# Reading the interface of a lysozyme minibinder

How does a small protein grip a surface that mixes greasy side chains, charged groups and exposed backbone? This site on lysozyme poses that problem to a 67-residue minibinder. Burying hydrophobic surface is generally favorable, but polar groups that lose their water need new partners.

The target sequence is: MMNDPILLAADLCRRSEGLRLRPYVCPAGYWTIGYGSRFLANGAAVTASTAPITAEYANALLQGTLAKLLPQILRLVRVPLTSGQQAALLDFTYNLGLPALAGSTLLKLLNAGQGNAARNQLLLWNHMHRNGQLITVAGLTLRRRAEWQLWAS

The starting binder is: MAGYNPDMEELSAEDLKKDLEELKELLSEIISNGKYGGMTKENVKSLEKFIAKIEKRYEELKKKEEQ

The structures and binding outcomes described here come from computational prediction, not from measurement. Each design makes one or more swaps in the incumbent, the best binder so far. Swaps are always in the binder, and residues numbered above 67 always belong to the target.

## 1. Position 6

What happens when p.Pro6Gly removes a rigid ring from the binder's N-terminal loop? Computed binding goes up sharply, and this design becomes the incumbent.

Pro6 rests against the target's Leu124 and Trp125, which glycine only grazes. The neighboring contacts rearrange: binder Gly3 gains a backbone hydrogen bond with His129, while binder Tyr4 leaves His127, His129 and Leu134 for Leu96 and Met128. Glycine's small size and flexibility probably let the loop settle differently.

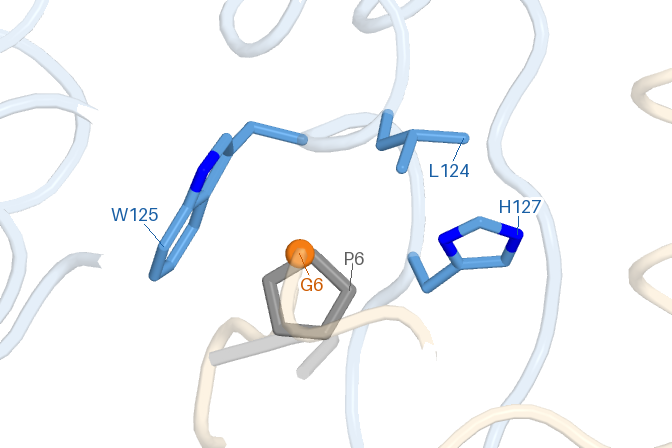
The p.Pro6Gly swap, with the old residue in gray, the new in orange, and target Leu124, Trp125 and His127 in blue. These views use one predicted model apiece and draw its polar contacts as dashes; the description keeps to bonds found in a majority of the models.

## 2. Positions 2, 7, 39 and 46

How do the loop swaps p.Ala2Met, p.Asp7Leu and p.Met39Phe fare with p.Ser46Thr in helix 2? Predicted affinity falls steeply.

In the incumbent, Ala2 touches the target's Ala28 and Met128, Asp7 brushes Trp125, Met39 meets Trp148, and Ser46 hydrogen-bonds to Asn120. The variant cannot be placed reliably, so its contacts cannot identify a culprit.

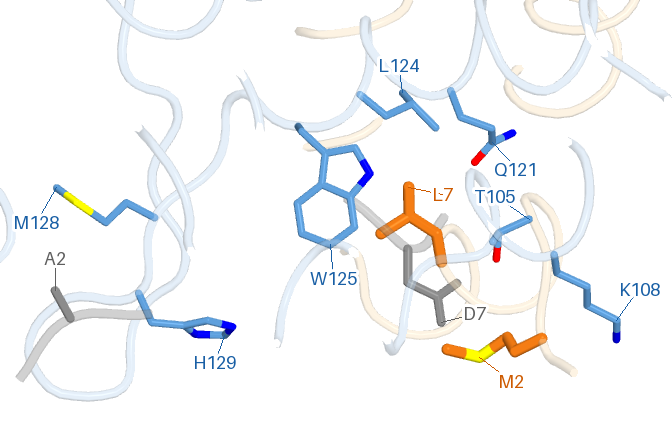
The p.Asp7Leu and p.Ala2Met swaps overlaid on the earlier pose, with target residues including Thr105, Trp125 and Met128.

## 3. Position 7

What does p.Asp7Leu do alone? It sends computed binding far down.

Aspartate's light touch on Trp125 gives way to an uncertain binding arrangement. This swap could account for the previous loss, perhaps because leucine offers nothing to nearby polar groups.

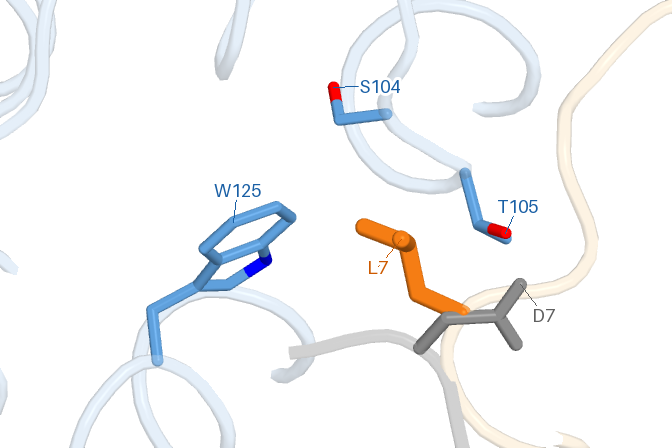
The p.Asp7Leu swap overlaid on the earlier pose, beside target Ser104, Thr105 and Trp125.

## 4. Position 7 again

And if p.Asp7Asn puts an amide there? Predicted affinity rises, and the swap joins the incumbent.

Asn7 hydrogen-bonds to the backbone of target Gly103 and Thr105, and to the Thr105 side chain. An amide can donate as well as accept hydrogen bonds, which may give it the advantage over aspartate. Binder Glu22 also gains a bond to Asn126.

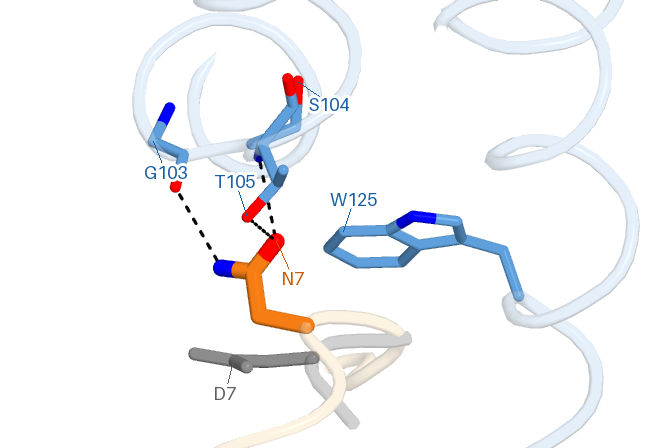
The p.Asp7Asn swap with target Gly103, Ser104, Thr105 and Trp125.

## 5. Positions 3, 7, 11 and 26

What comes of p.Gly3Arg, p.Asn7Glu and p.Leu11Ala in the loop, plus p.Leu26Met in helix 1? Computed binding holds about level, and the incumbent stays.

Arg3 keeps the backbone bond to His129, and Glu7 still bonds to Thr105, though not to Gly103. Ala11 loses leucine's contact with His127, while Met26 adds one with Trp148. Gains and losses may cancel.

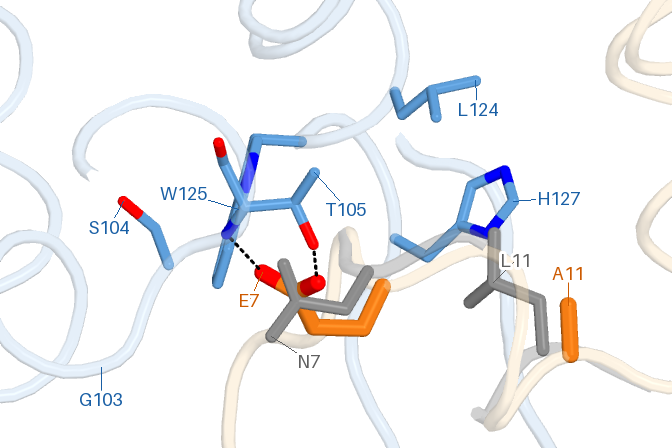
The p.Asn7Glu and p.Leu11Ala swaps, with target residues including Thr105, Trp125 and His127.

## 6. Position 19

Does lengthening an acid in helix 1, through p.Asp19Glu, matter? Yes, predicted affinity falls.

Asp19 lies against Leu124 and hydrogen-bonds to His127. Glutamate keeps both contacts and adds a bond to Asn126, while binder Lys18 loses Thr136. The contacts do not clearly explain the decline.

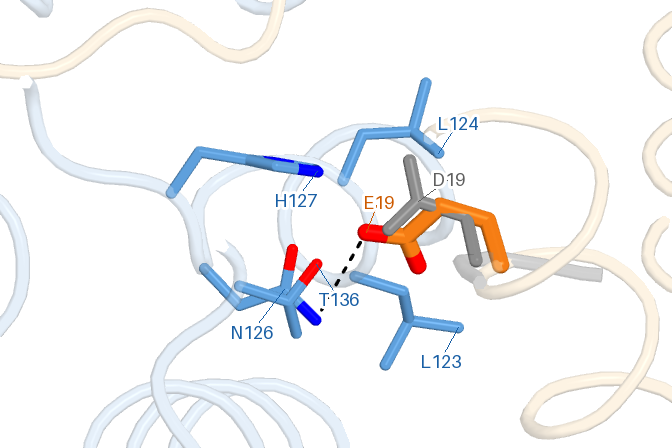
The p.Asp19Glu swap, with target residues including Leu124, Asn126, His127 and Thr136.

## 7. Positions 9, 15, 22 and 36

Suppose the loops take p.Glu9Gln and p.Tyr36Trp while helix 1 takes p.Asp15Arg and p.Glu22Tyr? Computed binding goes down a long way.

Glu22 hydrogen-bonds to Asn126, Thr141 and Arg145, whereas tyrosine offers only packing. Arg15 gains bonds to Leu124 and His127, Trp36 lacks tyrosine's contact with Trp148, and position 9 stays unengaged. The binder shifts, losing the contacts of Gly3 with His129 and of Tyr4 with Leu96 and Met128. Losing Glu22 is a plausible cause, but it is not tested alone.

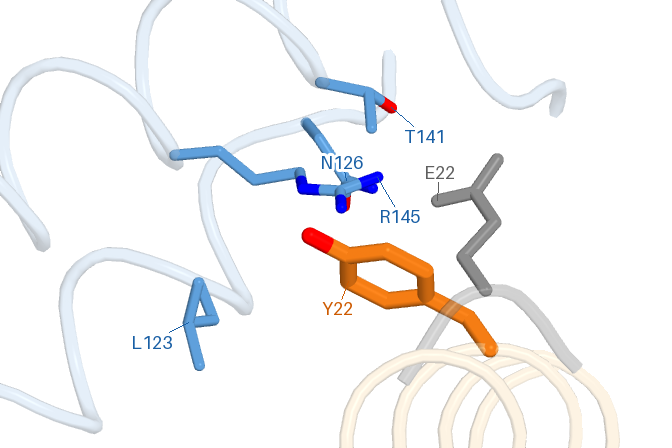
The p.Glu22Tyr swap with target Leu123, Asn126, Thr141 and Arg145.

## 8. Position 6

How does the loop respond to p.Gly6Val? Predicted affinity falls sharply.

Gly6 skims Gln121, Leu124 and Trp125, and with valine no dependable pose emerges. A branched side chain may crowd this spot or restrict the loop's shape.

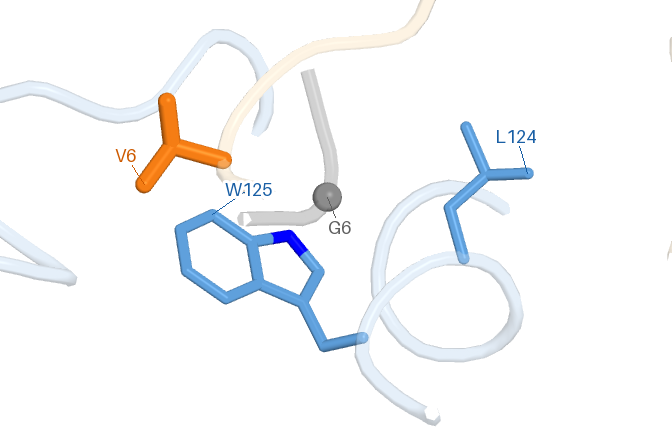
The p.Gly6Val swap beside target Leu124 and Trp125.

## 9. Positions 29, 46, 47 and 50

What follows from p.Glu29Tyr in helix 1 with p.Ser46Val, p.Leu47Ile and p.Phe50Thr in helix 2? Computed binding goes far down.

Glu29 and Leu47 make only glancing contacts in the incumbent, but Ser46 bonds to Asn120 and Phe50 covers Asn120, Gln121 and Leu124. Removing that hydroxyl and ring may be costly, though the variant's placement is too uncertain to tell.

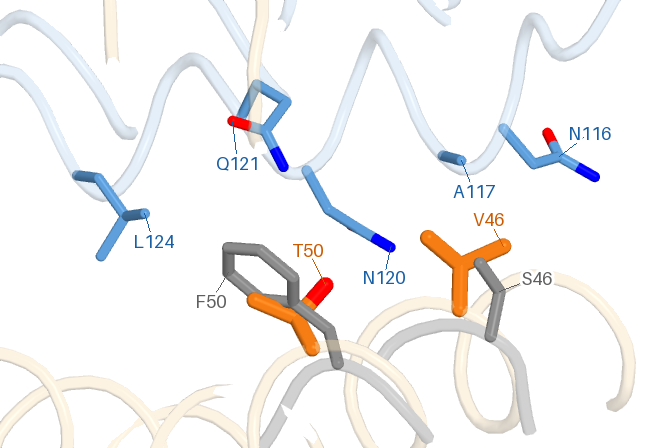
The p.Phe50Thr and p.Ser46Val swaps overlaid on the earlier pose, with target residues including Asn120, Gln121 and Leu124.

## 10. Positions 5, 6, 19 and 43

Where do p.Asn5Leu and p.Gly6Ser in the loop lead, together with the helical swaps p.Asp19Ser and p.Asn43Asp? To a large fall in predicted affinity.

Leu5 touches His129 but lacks asparagine's backbone bond to His127, and Ser19 also loses a bond to His127. Ser6 gains a hydrogen bond to the Leu124 backbone and Asp43 a salt bridge with Arg119, apparently too little to compensate.

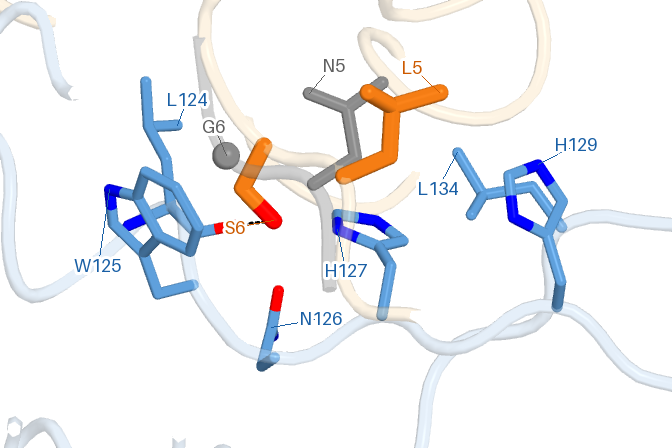
The p.Gly6Ser and p.Asn5Leu swaps, with target residues including Leu124, His127 and His129.

## 11. Positions 9, 11, 30 and 47

What about p.Glu9Asp and p.Leu11Phe in the loop, with p.Ile30Val and p.Leu47Phe in the helices? Computed binding goes down heavily.

Both phenylalanines broaden their contacts, Phe11 adding Leu124 and Leu134, and Phe47 settling against Asn120, Leu123 and Trp148. Position 9 remains free. However, the shorter Val30 nearly loses Trp148, and binder Lys18, Asp19 and Ser46 each give up a contact. The added bulk may disturb the surrounding fit.

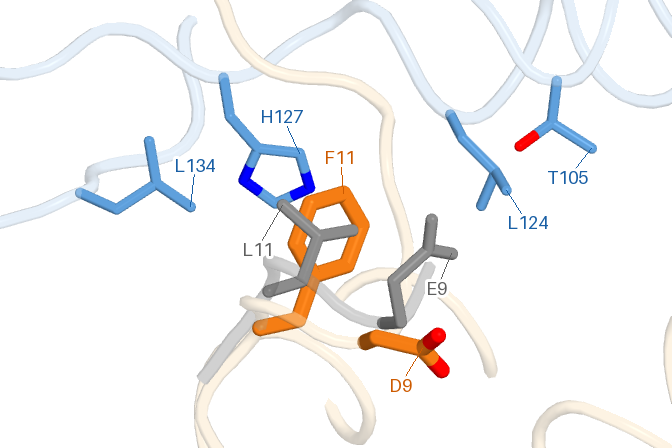
The p.Leu11Phe and p.Glu9Asp swaps with target Thr105, Leu124, His127 and Leu134.

## 12. Position 3

What is the effect of p.Gly3Leu near the N-terminus? Predicted affinity falls a long way.

Gly3 pairs with the backbone of His129, while the leucine variant has no trustworthy pose. Arginine preserves that bond in design 5, so size alone seems an unlikely explanation.

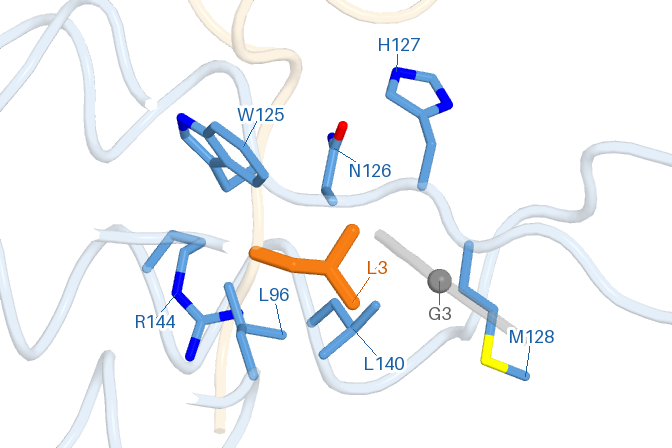
The p.Gly3Leu swap overlaid on the earlier pose, with target residues including Leu96, His127 and Met128.

## 13. Position 11

How does p.Leu11Met, an exchange of hydrophobic loop residues, turn out? Computed binding goes down.

Leucine leans on His127, and methionine touches both His127 and Leu124. The contacts leave the loss unexplained, although ordering a more flexible side chain may carry a cost.

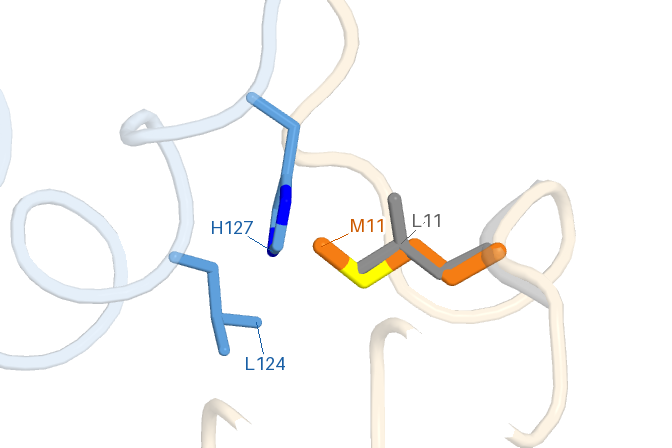
The p.Leu11Met swap beside target Leu124 and His127.

## 14. Position 6

What does p.Gly6Ile bring? Predicted affinity falls steeply.

Glycine's light contacts around Leu124 and Trp125 give way to an unreliable pose. Taken with proline and valine, this suggests that the loop needs a very small or flexible residue here.

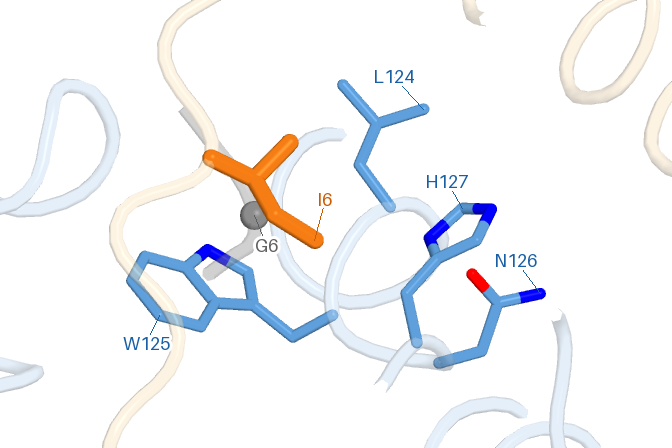
The p.Gly6Ile swap with target Leu124, Trp125, Asn126 and His127.

## 15. Position 50

What if p.Phe50Met replaces the ring in helix 2 with a flexible chain? Computed binding goes down sharply.

Methionine retains Asn120 and Leu124 but loses Gln121. The binder shifts, and its distant Gly3 and Tyr4 lose their partners, His129 for one and Leu96 and Met128 for the other. The broad, rigid ring probably helps set the whole pose.

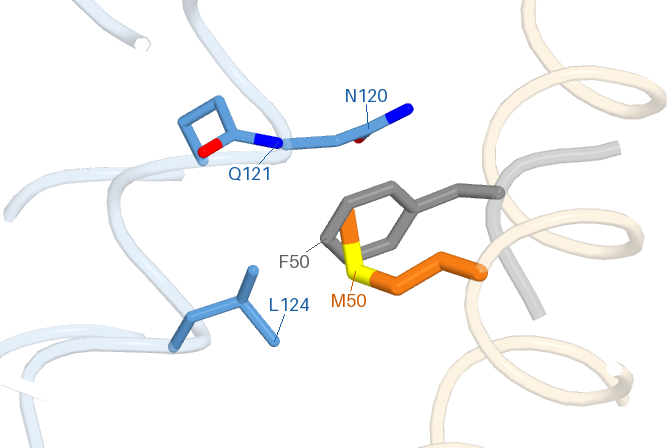
The p.Phe50Met swap with target Asn120, Gln121 and Leu124.

## 16. Positions 1, 5, 26 and 43

How do p.Met1Ser and p.Asn5Val in the loop combine with p.Leu26Phe and p.Asn43Asp in the helices? Predicted affinity rises, and all four swaps enter the incumbent.

Val5 keeps the backbone bond to His127 and adds hydrophobic contact with Leu134. Phe26 retains Leu123 and Arg145 while reaching Trp148. Asp43 turns a faint contact with Arg119 into a salt bridge and also meets Trp148. Position 1 stays unengaged, and binder Asp15 and Lys18 lose contacts. No single swap can take the credit, and p.Asn43Asp also appears in the much poorer design 10.

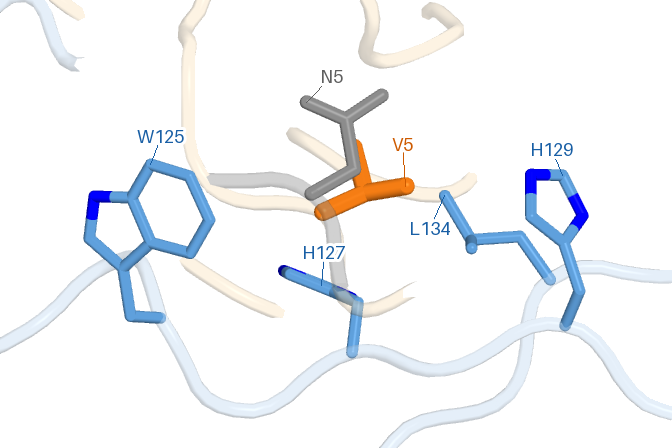
The p.Asn5Val swap with target Trp125, His127, His129 and Leu134.

## What this target wants

Design 16 is the best overall, with predicted affinity far above the start. It carries p.Met1Ser, p.Asn5Val, p.Pro6Gly, p.Asp7Asn, p.Leu26Phe and p.Asn43Asp.

Its sequence is: SAGYVGNMEELSAEDLKKDLEELKEFLSEIISNGKYGGMTKEDVKSLEKFIAKIEKRYEELKKKEEQ

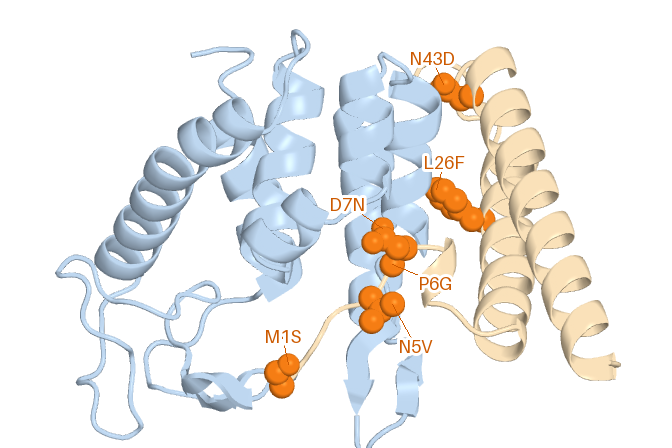
The whole final complex, with the target in pale blue, the binder in pale orange and side chains that differ from the start as orange spheres.

The predictions favor an N-terminal loop whose backbone pairs with target His129 and His127 through positions 3 and 5, with Tyr4 against Leu96 and Met128. Single swaps support glycine at 6 and a hydrogen-bonding asparagine at 7. They also favor leucine over methionine at 11, the shorter acid at 19 and an aromatic ring at 50.

Grouped swaps give weaker support for hydrophobic side chains at 26 and 30 around Trp148, an acid at 43 facing Arg119, and the hydrogen bonds of Glu22 and Ser46.

The predictions disfavor proline or branched side chains at 6, leucine at 3 or 7, and methionine at 50. Extra contacts alone do not ensure higher computed binding, particularly when the loop loses its backbone pairing with the target.